# Mutating a nanobody against an Actinomycetes ferredoxin

The target is ferredoxin from Actinomycetes, possibly a single domain of it.

Target sequence: MPYVWWQSEYDLQCHAFSLDQTDGSRSFYEAVCEHSVPDERVSRAQAGALCTTCLIKVGTELPDVRWRV

Starting nanobody (VHH), numbered sequentially along the chain: QVQLVESGGGSVQAGGSLRLSCAASGSGFEVLMMGWYRQAPGKQRELVAAITIDGEVSYADFVKGRFTISRDNAKNTVYLQMNSLKPEDTAVYYCKALVLTLSGEREIDSYWGQGTQVTVSS

Computed backbone of the complex, before any changes:
């Protein structure tokens, strides 16, 4: 799974973020839907509704995977 | 477990129309996205169209307005209206669903139908 699903405090939705952003060097993250969130405003707890724009982009790209959200 | 049942395939002449249906059955899940893929002999499976639970859609470029995806959330059913069919649309069409499990671990799983043949004669 090349994505993580994190909740944004700005909209309380879980968005998909590429794993290559998670190397600890970023002050903010950009979801596949282009939602931007500072590190301080993201929750790594898997809660909240999923962003459907992220869902359709990830789900059409990765048709055969199972993932935690 | 989720099961997907496709219907509506068949043979038509070029310029004709077909309507595909796919129903998701089972319990303990929410269907977040449904869509259609196709695979012609000797080719890779490719996206045709997808629709989310809140109605967001994605179409492959080759569709060019000829196909319309829609869904009935109450029936967990997706439809693909295919108009202006061309011989190059000949393929097996597969329904796909992304579901959220409502108990246990919070996970999204992919499910596929068995496929329905669409044949377009010139």
């Amino acid at each position: 799974m090349p994505y993580v699903w994190w909740q944004s405090e700005y909209d309380l939705q879980c968005h998909a973020f590429s794993l290559d952003q998670t190397d600890g060097s970023r002050s903010f993250y950009e979801a596949v839907c282009e939602h931007s969130v500072p590190d301080e405003r993201v929750s790594r707890a898997q809660a909240g509704a999923l962003c459907t724009t992220c869902l359709i982009k990830v789900g059409t790209e990765l048709p055969d995977v199972r993932w935690r959200v | 477990q989720v099961q997907l049942v496709e219907s509506g395939g068949g043979s038509v002449q070029a310029g004709g129309s077909l309507r595909l249906s796919c129903a998701a059955s089972g319990s303990g899940f929410e269907v977040l996205m449904m869509g259609w893929y196709r695979q012609a002999p000797g080719k890779q499976r490719e996206l045709v169209a997808a629709i989310t639970i809140d109605g967001e859609v994605s179409y492959a470029d080759f569709v060019k307005g000829r196909f319309t995806i829609s869904r009935d959330n109450a029936k967990n059913t997706v439809y693909l209206q295919m108009n202006s069919l061309k011989p190059e649309d000949t393929a097996v069409y597969y329904c796909k669903a992304l579901v959220l499990t409502l108990s246990g671990e919070r996970e999204i799983d992919s499910y596929w139908g068995q496929g329905t043949q669409v044949t377009v004669s010139s």

All structures and binding outcomes here are computed predictions, with no experimental measurements behind them.

## Side chains of CDR2 and CDR3

The first mutant combines E to D at position 56 in CDR2 with E to Y at position 105 in CDR3. E56 hydrogen bonds to target T53 and rests against T53 and I56, while E105 forms a salt bridge with target R68. From what the model says, the pair likely diminishes binding by a wide margin. No reliable pose emerges. The shorter aspartate may fail to reach T53, or the tyrosine may fit poorly, but their effects cannot be separated.

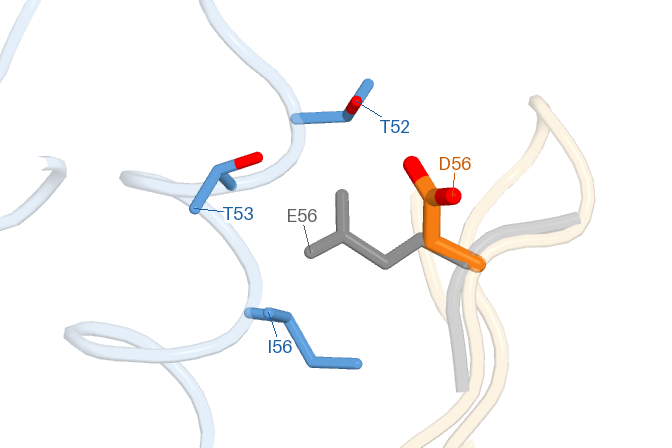
E to D at position 56, overlaid on the starting pose near target T52, T53 and I56, with the old side chain gray, the new one orange and target residues blue. Here and below, any dashes link polar atoms that lie close in one sampled model; some don't hold up in repeat predictions, and the text doesn't count them.

Next comes E to L at position 107, a CDR3 residue that also forms a salt bridge with target R68. Compared with the working design, still the starting sequence, this produces about equivalent predicted binding, and it is not kept. Leucine lies against target R66 and R68, while binder L98 loses touch with target L55, and binder W112 with target P63. Packing along the arginines' hydrocarbon stems may make up for the missing charge pair.

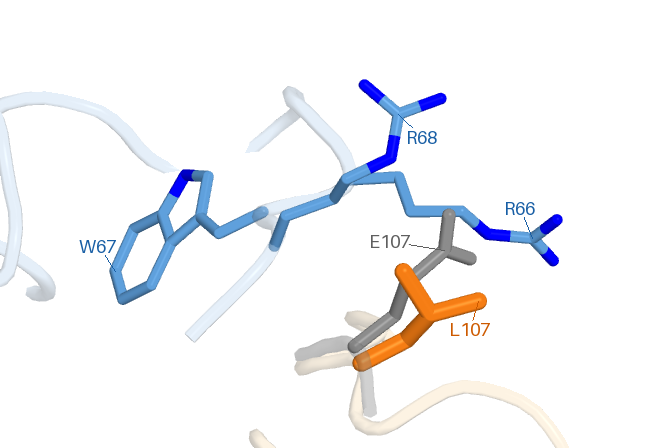
E to L at position 107, beside target R66, W67 and R68.

Further along CDR3 is S to F at position 110, where serine hydrogen bonds to the backbone of target P63 and V65. The predicted consequence for complex formation is a loss, so serine stays. Phenylalanine contacts target D64 and V65 but cannot replace the hydroxyl's hydrogen bonding. Binder K96 gains a salt bridge to target D64 and binder E56 a hydrogen bond to target T52, while binder W112 leaves target P63. A small polar group probably fits better against this stretch of backbone.

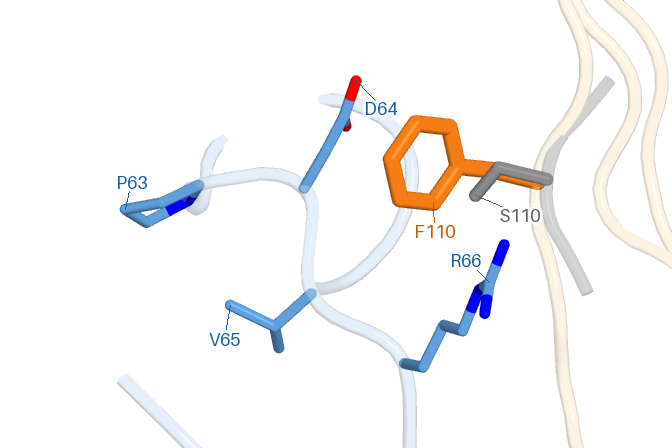
S to F at position 110, with target P63, D64, V65 and R66.

Back in CDR2, the mutation is I to Y at position 51, which only grazes target I56. The model says this likely weakens binding, and it is dropped. The mutant has no dependable pose, and so slight an original contact does not explain the result. This position usually faces into a nanobody's core, so a tyrosine might disturb the loop's support.

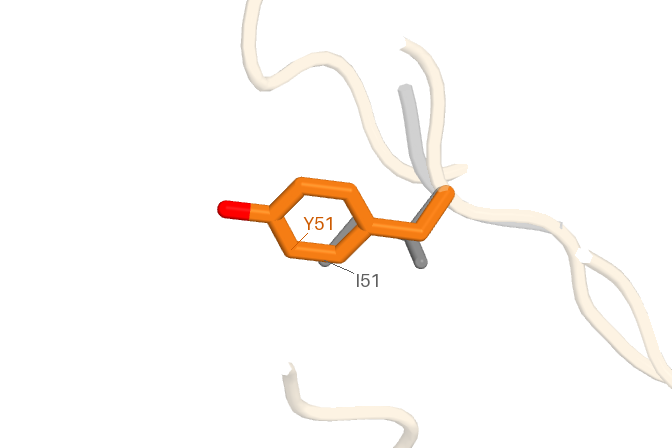
I to Y at position 51, overlaid on the starting pose, with no target residue near enough to draw.

## Around target L55

In CDR1, take L to P at position 32, where leucine leans on L55 of the target helix. Against the working design, this produces tighter predicted binding, and P32 is carried forward. Proline keeps the L55 contact, and neighboring binder M33 now reaches L55 too. Its ring restricts the backbone, so it may hold CDR1 in a shape that presents both residues to the helix.

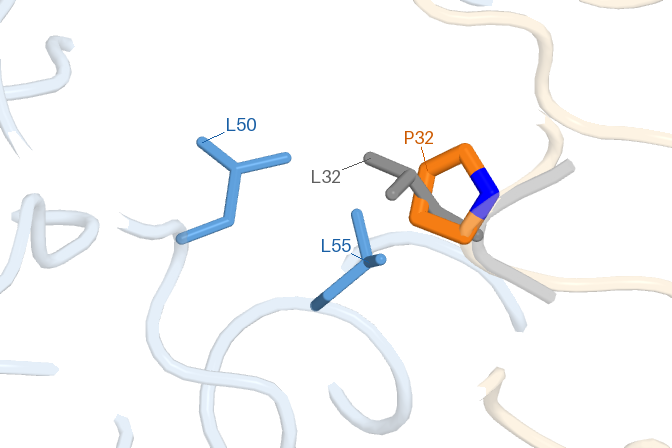
L to P at position 32, next to target L50 and L55.

The next mutant pairs L to I at position 98 with E to V at position 105, both in CDR3. L98 touches target L55 and W67, and E105 has its salt bridge to target R68. The computed effect on complex formation is essentially nil, and neither mutation is kept. I98 holds on to L55 and trades W67 for V65, V105 still lies against R68, and binder I108 loses target L50. Unless the mutations offset each other, the salt bridge is dispensable, which suggests its loss alone does not explain the first mutant.

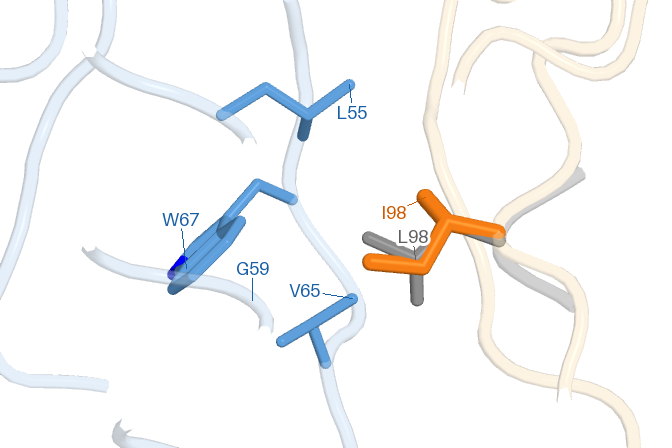
L to I at position 98, among target L55, G59, V65 and W67.

## The target helix and the strand beside it

Two CDR2 mutations come together here: D to T at position 54 and S to A at position 58. D54 touches and hydrogen bonds to target T52, while S58 sits against target I56. Going by the model, binding likely stays about the same, so the working design stands. Threonine preserves the hydrogen bond, alanine preserves the I56 contact, and binder E56 picks up target T52. Each replacement seems able to do the old residue's main job.

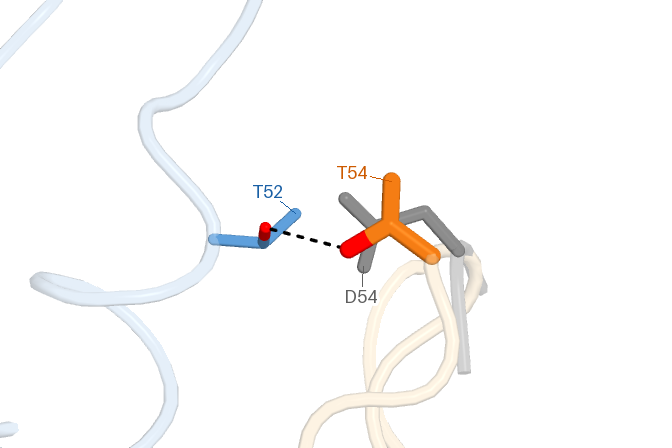
D to T at position 54, facing target T52.

Now D to I at position 54 joins S to D at position 110. In the working design, D54 hydrogen bonds to target T52 and S110 to the backbone of target V65. The pair produces far looser predicted binding and is discarded. There is no trustworthy pose to inspect. Isoleucine cannot hydrogen bond through its side chain, and aspartate would put a negative charge near target D64 while offering no donor to a backbone carbonyl. Either could be responsible.

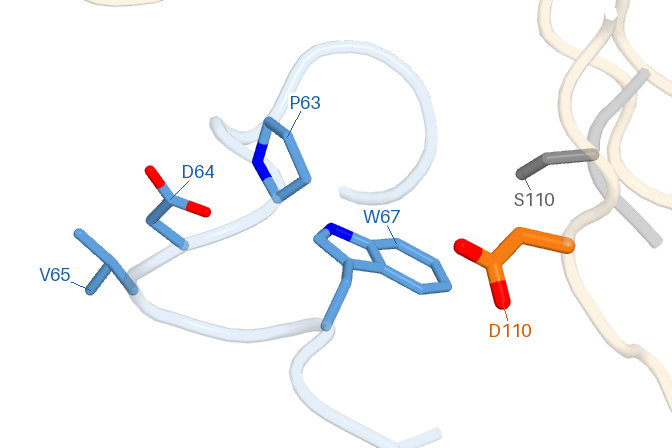
S to D at position 110, near target P63, D64, V65 and W67.

Position 58, where serine rests on target I56, then goes from S to R. For complex formation, the prediction is a large loss, and serine is retained. Arginine still touches I56, but binder M33 loses target L55 and I56, and binder A50 loses I56. New contacts from binder Y37 and L98 to target G59, and from binder E56 to target T52, apparently do not compensate. The long side chain probably crowds the helix out of its snug fit.

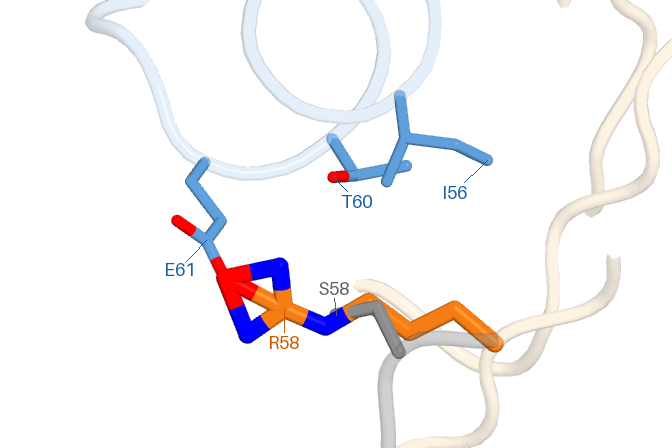
S to R at position 58, with target I56, T60 and E61.

In CDR3, L to F at position 100 comes with R to V at position 106. L100 just brushes target V69, whereas R106 contacts target A47 and V69 and hydrogen bonds to the backbone of G48 and V69. From what the model says, the combination likely cuts binding sharply, so neither is adopted. No convincing pose results. Valine lacks arginine's reach and side-chain donors, making it the natural suspect, although the phenylalanine could contribute.

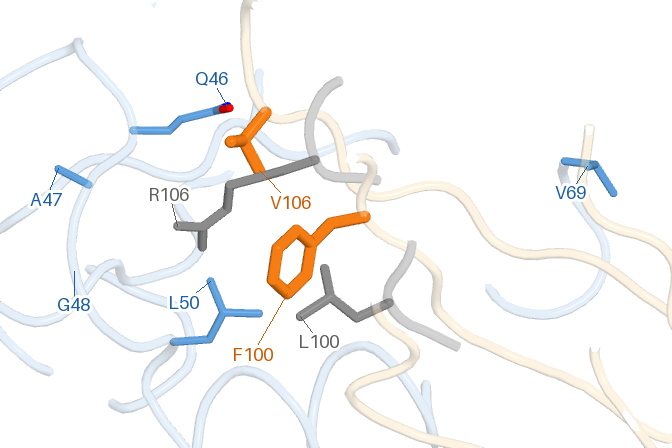
R to V at position 106 and L to F at position 100, with target Q46, A47, G48, L50 and V69.

Another mutant carries M to S at position 33 in CDR1 and D to E at position 54. M33 spreads over target L55, I56 and G59, and D54 hydrogen bonds to target T52. Relative to the working design, predicted binding is much looser, and both are dropped. S33 hardly reaches L55, E54 touches T52 without the hydrogen bond, and binder S110 loses a hydrogen bond to the backbone of target V65. Uncovering the helix's nonpolar face is plausibly costly, but the mutation at 54 may share the blame.

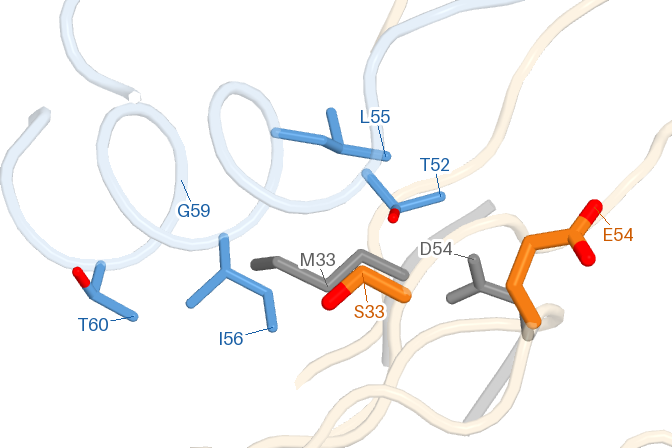
M to S at position 33 and D to E at position 54, along target T52, L55, I56, G59 and T60.

Returning to the serine against target I56, the mutation is S to F at position 58. Its modelled consequence is a steep loss in complex formation, leaving the working design unchanged. The mutant cannot be placed with confidence. Since alanine is tolerated here while both arginine and phenylalanine fare badly, size looks like the limit, even for a hydrophobic replacement.

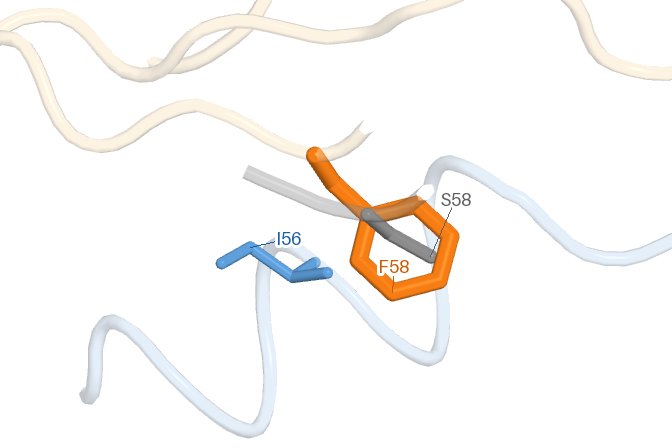
S to F at position 58, beside target I56.

Then comes R to Y at position 106, replacing the arginine that engages target A47, G48 and V69. The model indicates that this likely reduces binding greatly, so arginine stays. The pose shifts: tyrosine contacts target W5, C14, Q46 and L50 and hydrogen bonds with Q46 and G48, but the link to V69 is gone. Binder Y37 gains contacts with target G59 and T60, while binder M33, A50 and T52 lose target L55, I56 and T52, respectively. Together with the valine mutant, this suggests that R106 secures the end of the target strand and helps position the whole nanobody.

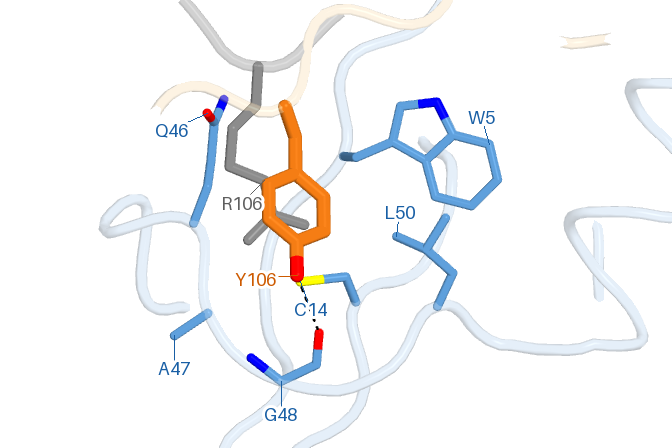
R to Y at position 106, with the previous binder overlaid on the new pose near target W5, C14, Q46, A47, G48 and L50.

## The acidic contacts and CDR1

E to L at position 56 is paired with D to T at position 109 in CDR3. E56 hydrogen bonds to target T53 and lies on T53 and I56, and D109 forms a salt bridge with target R66. Compared with the working design, this produces tighter predicted binding, and both mutations join P32. Leucine keeps the packing without the hydrogen bonds, while threonine only skims target V65 and R66. Leucine may cover the helix without the cost of stripping water from a charge, which would also fit the poor showing of the D56 mutant. Neither mutation is tested alone, though, so the credit belongs to the pair.

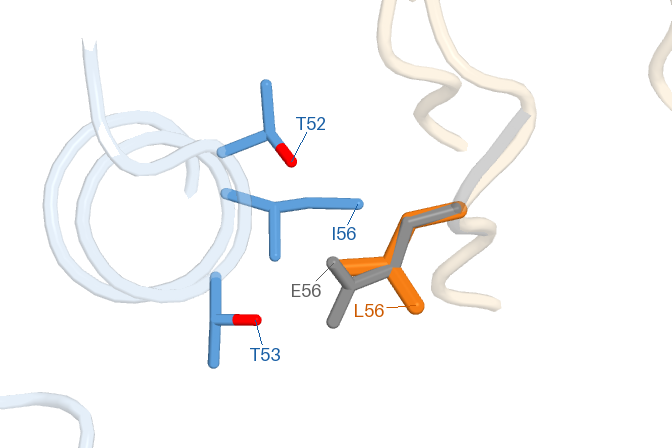
E to L at position 56, against target T52, T53 and I56.

In CDR1, F to V at position 29 changes a residue with no consistent target contact. The predicted consequence for complex formation is no real difference, and it is not kept. Valine makes no lasting contact either, although binder E107 stops packing against target R66. This side chain probably lies outside the binding surface.

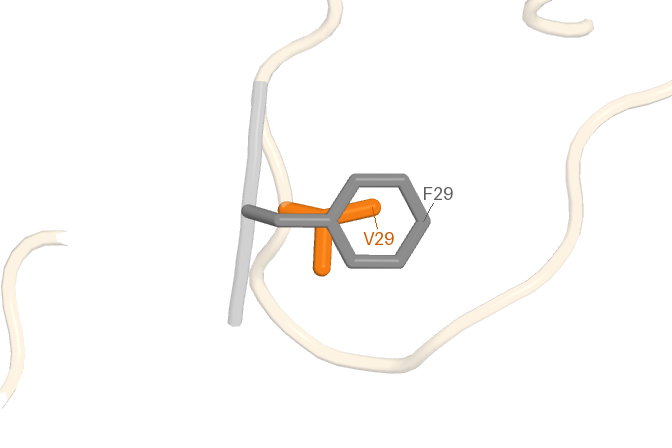
F to V at position 29, with no target residue within drawing range.

M to F at position 33 comes with T to I at position 109. M33 covers target L55, I56 and G59, while T109 is at the fringe of target V65 and R66. From what the model says, this likely has little effect on binding, and the working design remains. F33 keeps methionine's contacts and adds target T60, and I109 settles against R66. Binder R106 gains a backbone hydrogen bond partner in target Q46, while binder K96 loses one in target P63. Position 33 seems to accept another large hydrophobic residue, with no evident benefit from the extra contact.

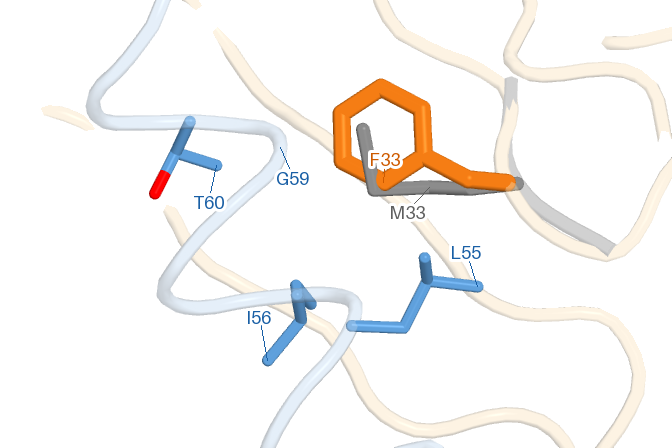
M to F at position 33, over target L55, I56, G59 and T60.

## What this target wants

The best design carries L to P at position 32, E to L at position 56 and D to T at position 109. Its predicted binding is far better than the starting nanobody's, with moderate confidence in the modelled interface.

Final sequence: QVQLVESGGGSVQAGGSLRLSCAASGSGFEVPMMGWYRQAPGKQRELVAAITIDGLVSYADFVKGRFTISRDNAKNTVYLQMNSLKPEDTAVYYCKALVLTLSGEREITSYWGQGTQVTVSS

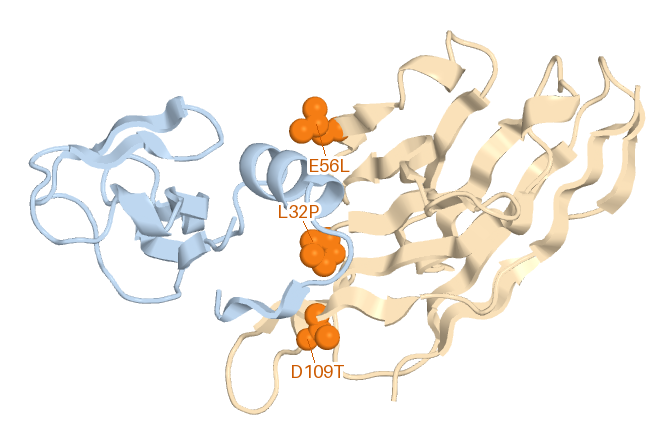
The final complex, with the target pale blue, the binder pale orange and side chains that differ from the start as orange spheres.

Along the target helix, the predictions favor nonpolar cover for L55 and I56: proline at binder position 32, a large hydrophobe at 33, and leucine at 56, as tested alongside T109. They favor a small residue at 58 and a short hydrogen-bonding one at 54, facing target T52.

Along the target strand, they favor arginine at binder position 106 and serine at 110, both bonding to target backbone. Binder I108 pairs with the backbone of target W67, and binder K96 and W112 engage the loop around target P63, though these three positions are untested. The starting salt bridges from binder positions 105, 107 and 109 each appear replaceable.

The changes to avoid, going by these predictions, are bulk at binder positions 51, 58 and 110, replacing R106, and probably shrinking M33 to a small polar residue.